Designing a minibinder against a DUF2383 domain-containing protein

The target is a DUF2383 domain-containing protein from Mycoplasmatota.

Target sequence: MAENKNALDELNKGCTIGIEAINSLMNKVNNHELKNTLEKLLKIYDKIEDKIHVQYNKYSGEEPHEIGSFEKVMTNYMSNMKTMMDHTDSKIVEVILQGINMGIIEGRKIINNKKIDKAVEKLLKEFIDDQEKIIEDLKKYL

Starting binder: SKEEIKEELEEELEEAKEEYEELSAEYLAAREAGDDPELEDELFDENNQVFVKILSIERKLAEVNN

Predicted complex (target, then binder):
């Protein structure tokens, strides 16, 4: 059974949670260059969400059948972030990088396990590629 | 020595990368099974800890090479 809409829903939830996470921490960031890097990550999520919307219209006949464990995982991540006591730039980056790691793992799981069209797979690979590039920019703030 | 520090960090990095791959696989297996949410949460945390450790080691190696 084709799972294109489920894959797009999972990725969309990951992007939405990523946006929410960054926005909740942005005003606590001290380093201006780090703020700029986080704004770049926000733009990556916005771009991917726009592309998800375009792809989603192609699968209007599919019904998403499951609330994936990805939502549970990202909810736990958001809870940890909102309760963190250390708001140094280094700790903020550590928490954001953990979210990026989970997005990459979940993206790879979808590619490997779901029956999806090449266009949807390409979008997931673009997402993973963008995340891996931003890790290189962020890790210097750890 | 600088060479000894670099060799230790490179060994730690390789071990951490192997651990990351193992924890990623175990995490995904727990997600697929879906029957042990406590184990899934533990593997989530352990995988993330190793991920950050890898990045920290990579940063230290960049400093040693400069």

Every structure and every verdict on binding here comes from computation, not experiment.

1. Binder R31 touches target S69 and V73 and forms a salt bridge with E106, but lies near the like-charged K109. Binder D41 hydrogen-bonds to target N76. Do R31Q and D41Y render the binder less effective? Result: No, it is predicted to be more effective, and both mutations are kept. Q31 hydrogen-bonds to target E106 and K109, while Y41 only grazes N80. A neutral amide may suit these opposite charges, though neither mutation is tested alone.

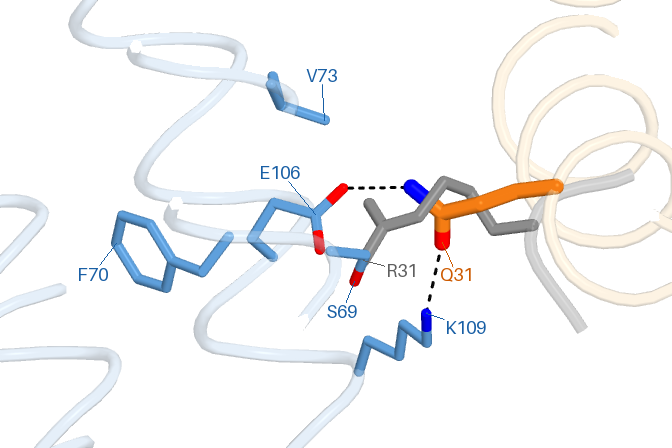
R31Q near target S69, E106 and K109, with the old side chain gray, the new one orange and target residues blue. These views use one predicted model apiece and draw its polar contacts as dashes; the text follows the consensus of the predictions, so the two can differ.

2. Binder Y20 packs against and hydrogen-bonds to target N101, and Y41 grazes N80. Do Y20H and Y41F favour or disfavour binding? Result: Neither, by prediction, so the best design so far stands. H20 keeps the hydrogen bond, which may be what matters there, and F41 makes no lasting contact.

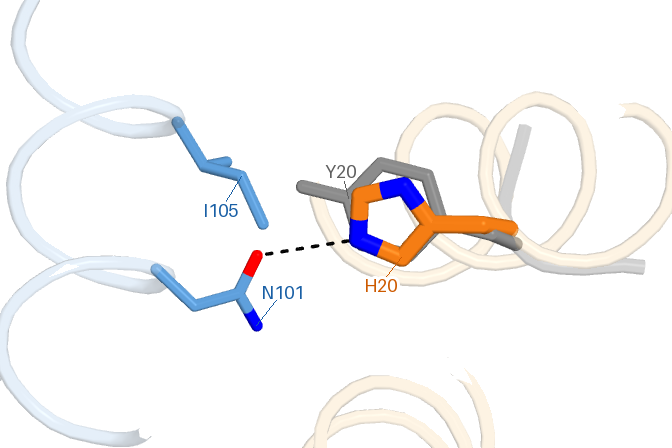
Y20H beside target N101 and I105.

3. Binder Y20 meets target N101, Q31 meets S69, E106 and K109, and F51 rests against L97, N101 and I135. Does the Y20L, Q31R, F51L variant weaken or strengthen the association? Result: It greatly weakens the predicted association. No reliable complex emerges. A lost hydrogen bond, a restored positive charge and a missing ring could each contribute.

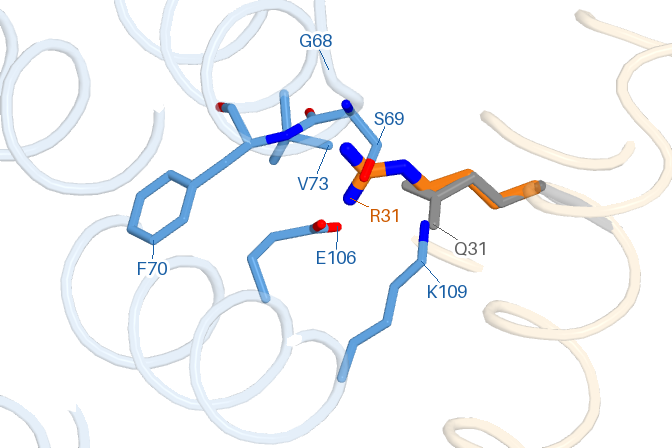
Q31R near target S69, E106 and K109, overlaid on the earlier pose.

4. Binder L28 packs against target I105. Does L28E leave binding unchanged? Result: No, predicted binding goes down. E28 hardly reaches I105, and binder R59 loses its hydrogen bond to the backbone of target L142. A charged group is probably a poor cover for isoleucine, even with target K109 nearby.

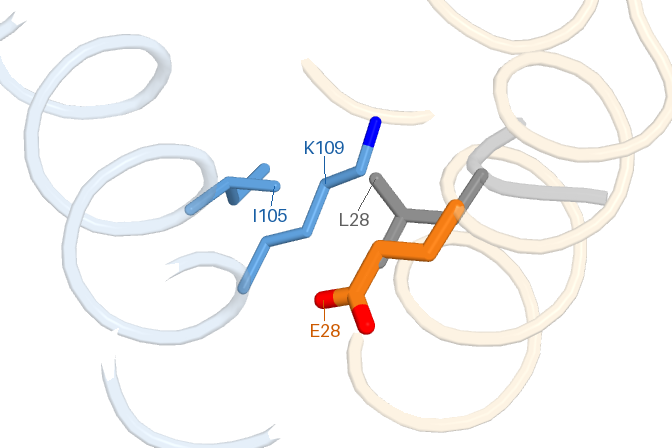
L28E beside target I105 and K109.

5. Binder L55 sits against target L97, I135 and K139. Does L55V render the binder less effective? Result: No, it is predicted to be more effective, and V55 is carried forward. Valine keeps those partners and adds target L142, while binder R59 trades its backbone hydrogen bond for packing against target K139. The shorter side chain may let the helix settle more snugly.

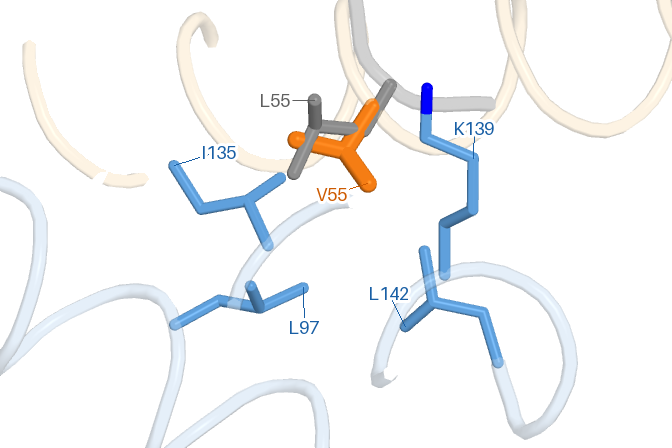
L55V among target L97, I135, K139 and L142.

6. Binder Y41 grazes target N80, and E58 forms a salt bridge with target K139 while lying near the like-charged E136. Do Y41A and E58A favour or disfavour binding? Result: They strongly disfavour predicted binding. The binder has no dependable placement. Losing the salt bridge, the ring's bulk or both may be responsible.

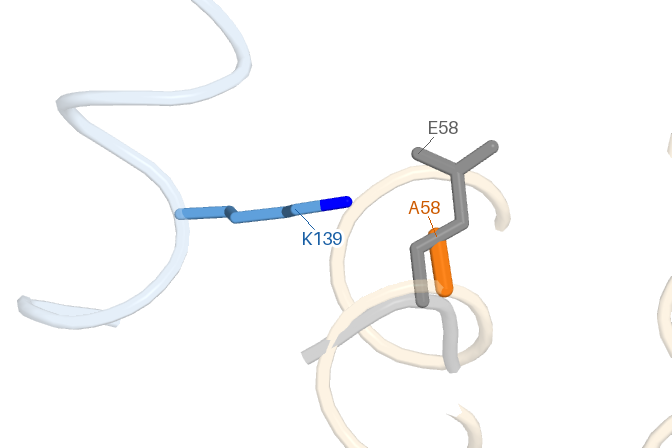
E58A beside target K139.

7. Binder Y20 contacts target N101, F51 contacts L97, N101 and I135, and R59 lies along K139 and K140. Does the Y20K, F51L, R59Y variant weaken or strengthen the association? Result: It is predicted to weaken it severely. The model cannot place the binder with confidence. F51L recurs from variant 3, but both variants also replace Y20, so the cause stays open.

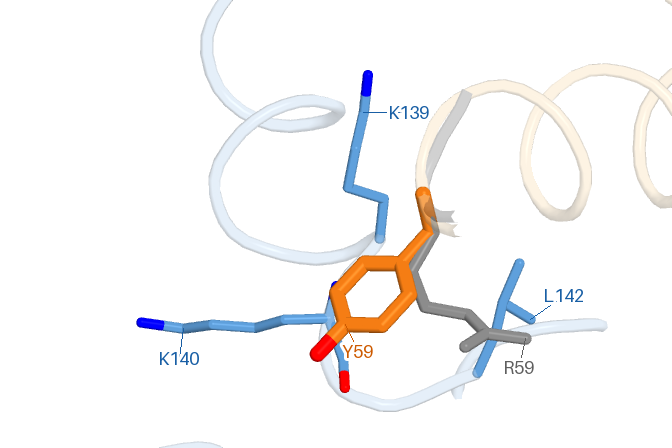
R59Y near target K139, K140 and L142, overlaid on the earlier pose.

8. Binder N48 hydrogen-bonds to target N101 and touches Q98 and M102, while V52 touches E94 and Q98. Do N48V and V52F leave binding unchanged? Result: No, predicted binding drops sharply. No trustworthy pose remains. Valine's side chain cannot form the hydrogen bond, and phenylalanine may be too large for position 52.

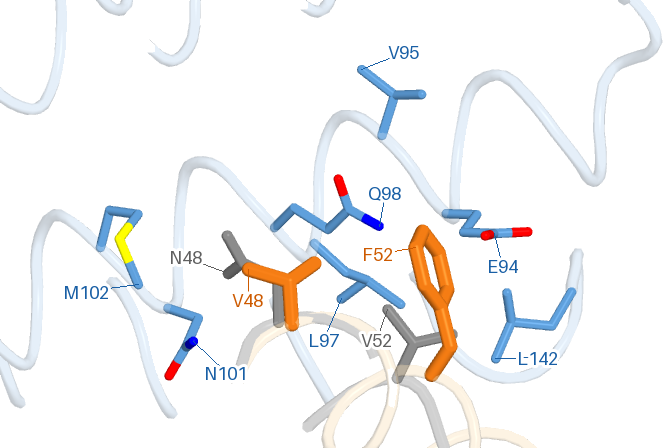
N48V and V52F facing target E94, Q98, N101 and M102, overlaid on the earlier pose.

9. Binder F51 and V55 share target L97 and I135, and R59 rests on target K139 and K140. Do F51L, V55I and R59E render the binder less effective? Result: Yes, far less effective by prediction. Its placement becomes uncertain. F51L is again a suspect, though added bulk at 55 or the charge reversal at 59 could also matter.

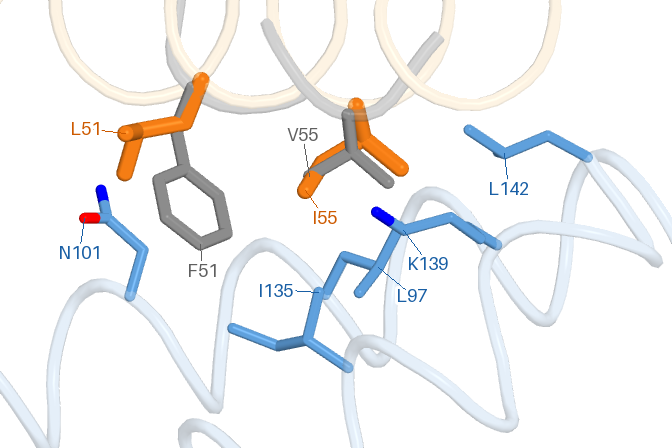
F51L and V55I near target L97, I135 and L142, overlaid on the earlier pose.

10. Binder E11 makes no persistent contact with the target. Does E11A favour or disfavour binding? Result: It is predicted to do neither and is not kept. A11 makes no lasting contact either, so the position probably lies outside the interface.

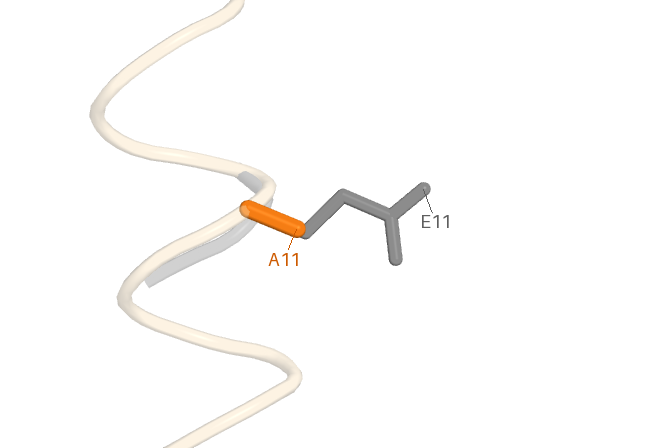
E11A, with no target residue close enough to draw.

11. Binder Q31 hydrogen-bonds to target E106 and K109. Does the Q31E variant weaken or strengthen the association? Result: Neither, in the prediction, and Q31 stays. E31 touches target S69 and forms a salt bridge with K109, but sits near the like-charged E106. Attraction and repulsion plausibly cancel, mirroring the original arginine's conflict.

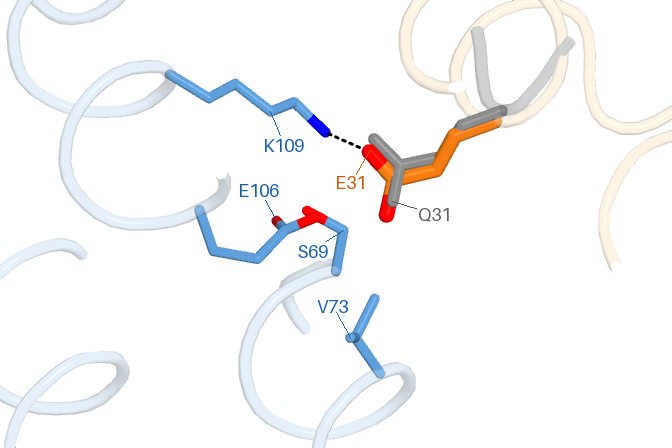
Q31E near target S69, E106 and K109.

12. Binder F51 packs against target L97, N101 and I135. Does F51K leave binding unchanged? Result: No, predicted binding falls steeply. K51 keeps only N101, losing both hydrophobic partners. This single mutation isolates the position, and suggests that a flexible, charged chain cannot replace the broad nonpolar ring.

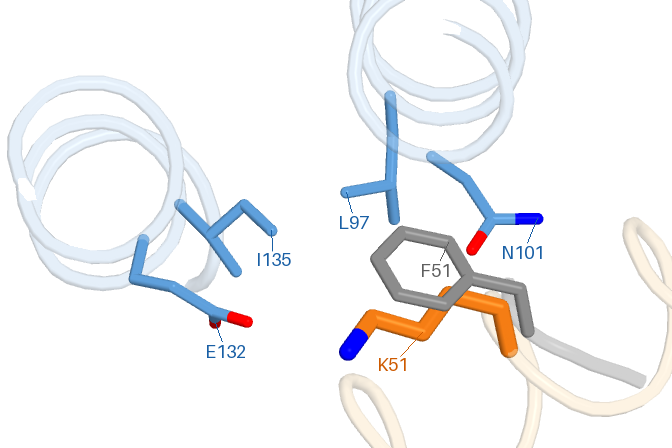
F51K among target L97, N101, E132 and I135.

13. Binder L28 touches target I105, S56 grazes L142, and E58 pairs with K139. Do L28K, S56K and E58Y render the binder less effective? Result: Yes, it is predicted to be much less effective. It docks differently, with K28 on target P64, K56 on E20 and Y58 on S79. Giving up a hydrophobic contact and a salt bridge together may undermine the original arrangement.

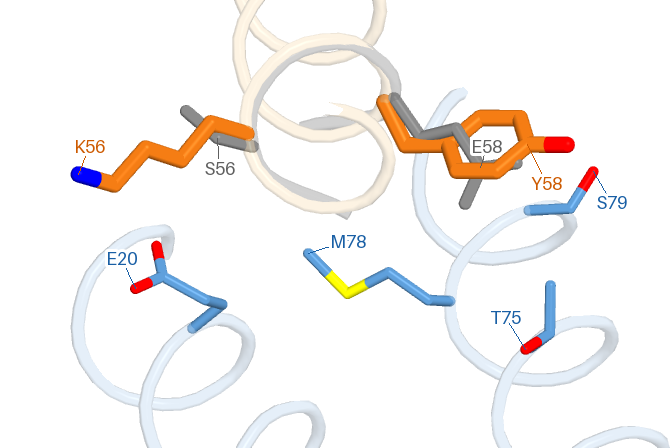
S56K and E58Y near target E20, T75, M78 and S79, with the earlier binder overlaid on the variant's pose.

14. Binder F44 rests on target Y77 and M102, F51 on L97, N101 and I135, and E58 pairs with K139. Do F44Y, F51E and E58V favour or disfavour binding? Result: They heavily disfavour it in the model. No convincing complex forms. A charge at 51 is a likely cause, given variant 12, although the salt bridge from 58 also goes.

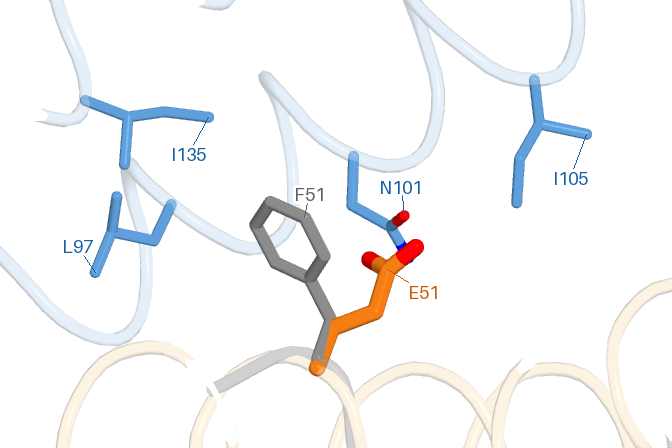
F51E near target L97, N101 and I135, overlaid on the earlier pose.

15. Binder F44 covers target Y77 and M102, and F51 covers L97, N101 and I135. Does the F44I, F51V variant weaken or strengthen the association? Result: It greatly weakens the computed association. The pose is unreliable. Both replacements are hydrophobic, so size or shape probably matters at one position at least.

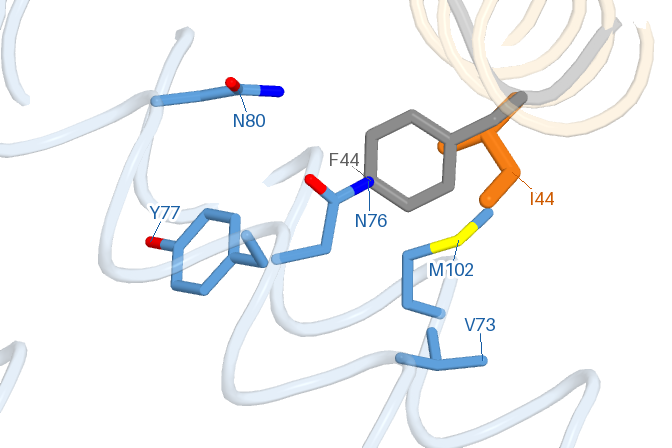
F44I near target V73, Y77 and M102, overlaid on the earlier pose.

16. Binder Y27 packs against target I105, and N47 hydrogen-bonds to target N101. Do Y27R and N47I leave binding unchanged? Result: No, predicted binding goes far down. The binder finds no well-defined position. Arginine brings charge to a hydrophobic contact and isoleucine removes a hydrogen bond; either could be responsible.

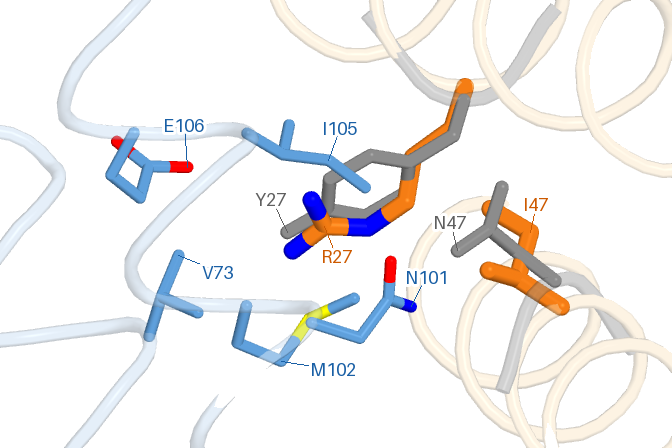
Y27R and N47I near target V73, N101 and I105, overlaid on the earlier pose.

17. Binder E40 has no stable target contact, F44 lies on target Y77 and M102, and S56 grazes L142. Do E40L, F44I and S56A render the binder less effective? Result: No, it is predicted to be more effective, and all three are kept. I44 packs against target V73 and M102, L40 brushes S69 and V73, and A56 still grazes L142. Binder Y27 gains target V73, and Q31 gains a hydrogen bond to S69. Better packing around V73 may explain the gain, though no single mutation can be credited. Since I44 is tolerated here, F51V becomes the likelier cause in variant 15.

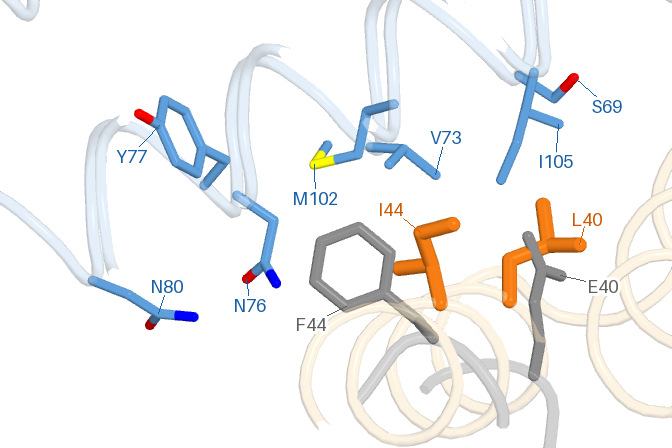
E40L and F44I near target S69, V73, Y77 and M102.

18. Binder N47 hydrogen-bonds to target N101, and A56 grazes L142. Do N47A and A56S favour or disfavour binding? Result: Neither, by prediction, so the best design so far stands. A47 and S56 only brush those partners, and binder Y20 gains target I105. The hydrogen bond from 47 seems dispensable, which casts more suspicion on Y27R in variant 16.

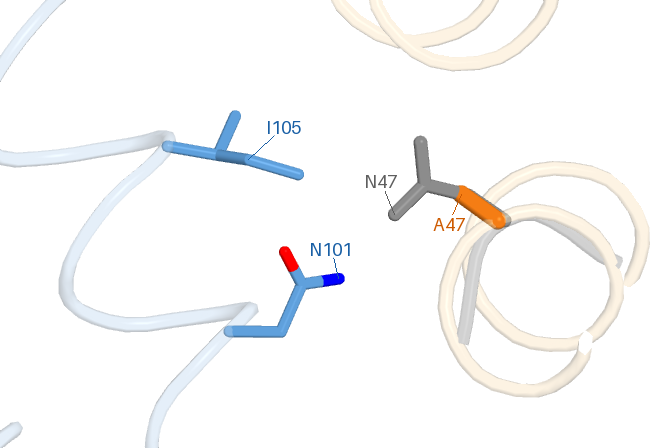
N47A beside target N101 and I105.

19. Binder Y27 packs against target V73 and I105. Does the Y27F variant weaken or strengthen the association? Result: It is predicted to weaken it greatly. F27 loses I105, binder Y41 and I44 lose target V73, and binder V52 loses target Q98. The hydroxyl may help position the ring, but it shows no hydrogen bond to the target, so the contacts do not fully explain the drop.

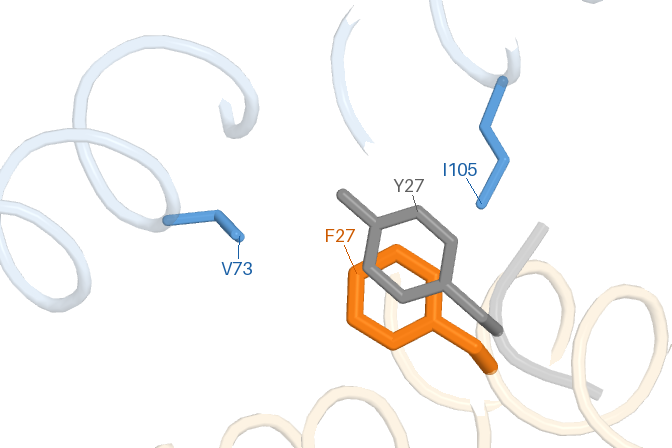
Y27F beside target V73 and I105.

The best design overall is variant 17, carrying R31Q, E40L, D41Y, F44I, L55V and S56A. Its interface is modelled with confidence, and it is predicted to bind far better than the starting binder.

Final binder: SKEEIKEELEEELEEAKEEYEELSAEYLAAQEAGDDPELLYELIDENNQVFVKIVAIERKLAEVNN

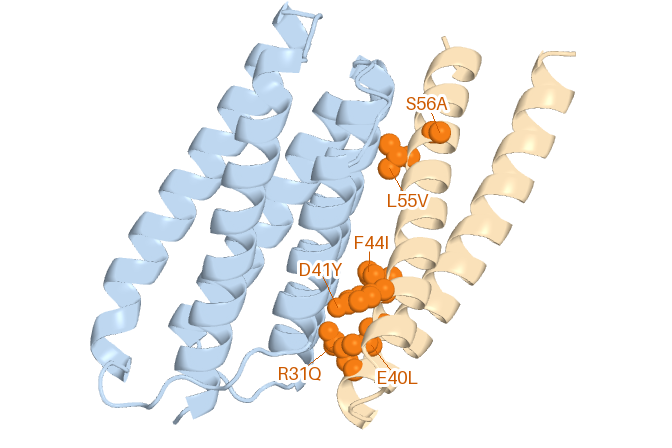
The final complex, with the target pale blue, the binder pale orange and side chains that differ from the start as orange spheres.

What does this target want? The predictions favour nonpolar cover on two patches. Target L97, I135 and L142 take phenylalanine at binder position 51 and a compact valine at 55. Target V73, M102 and I105 take tyrosine at 27, leucine at 28 and isoleucine at 44, with Y41 alongside.

Among polar contacts, the predictions favour a hydrogen-bonding ring at binder position 20, and glutamine or glutamate at 31 facing target E106 and K109. Binder N48, V52, E58 and R59 seem worth retaining, though they were changed only alongside other residues. Positions 11, 47 and 56 tolerate small side chains.

The predictions argue against charge at binder positions 28 and 51, against removing the hydroxyl of Y27, and against replacing F51, since every variant that did so fared far worse.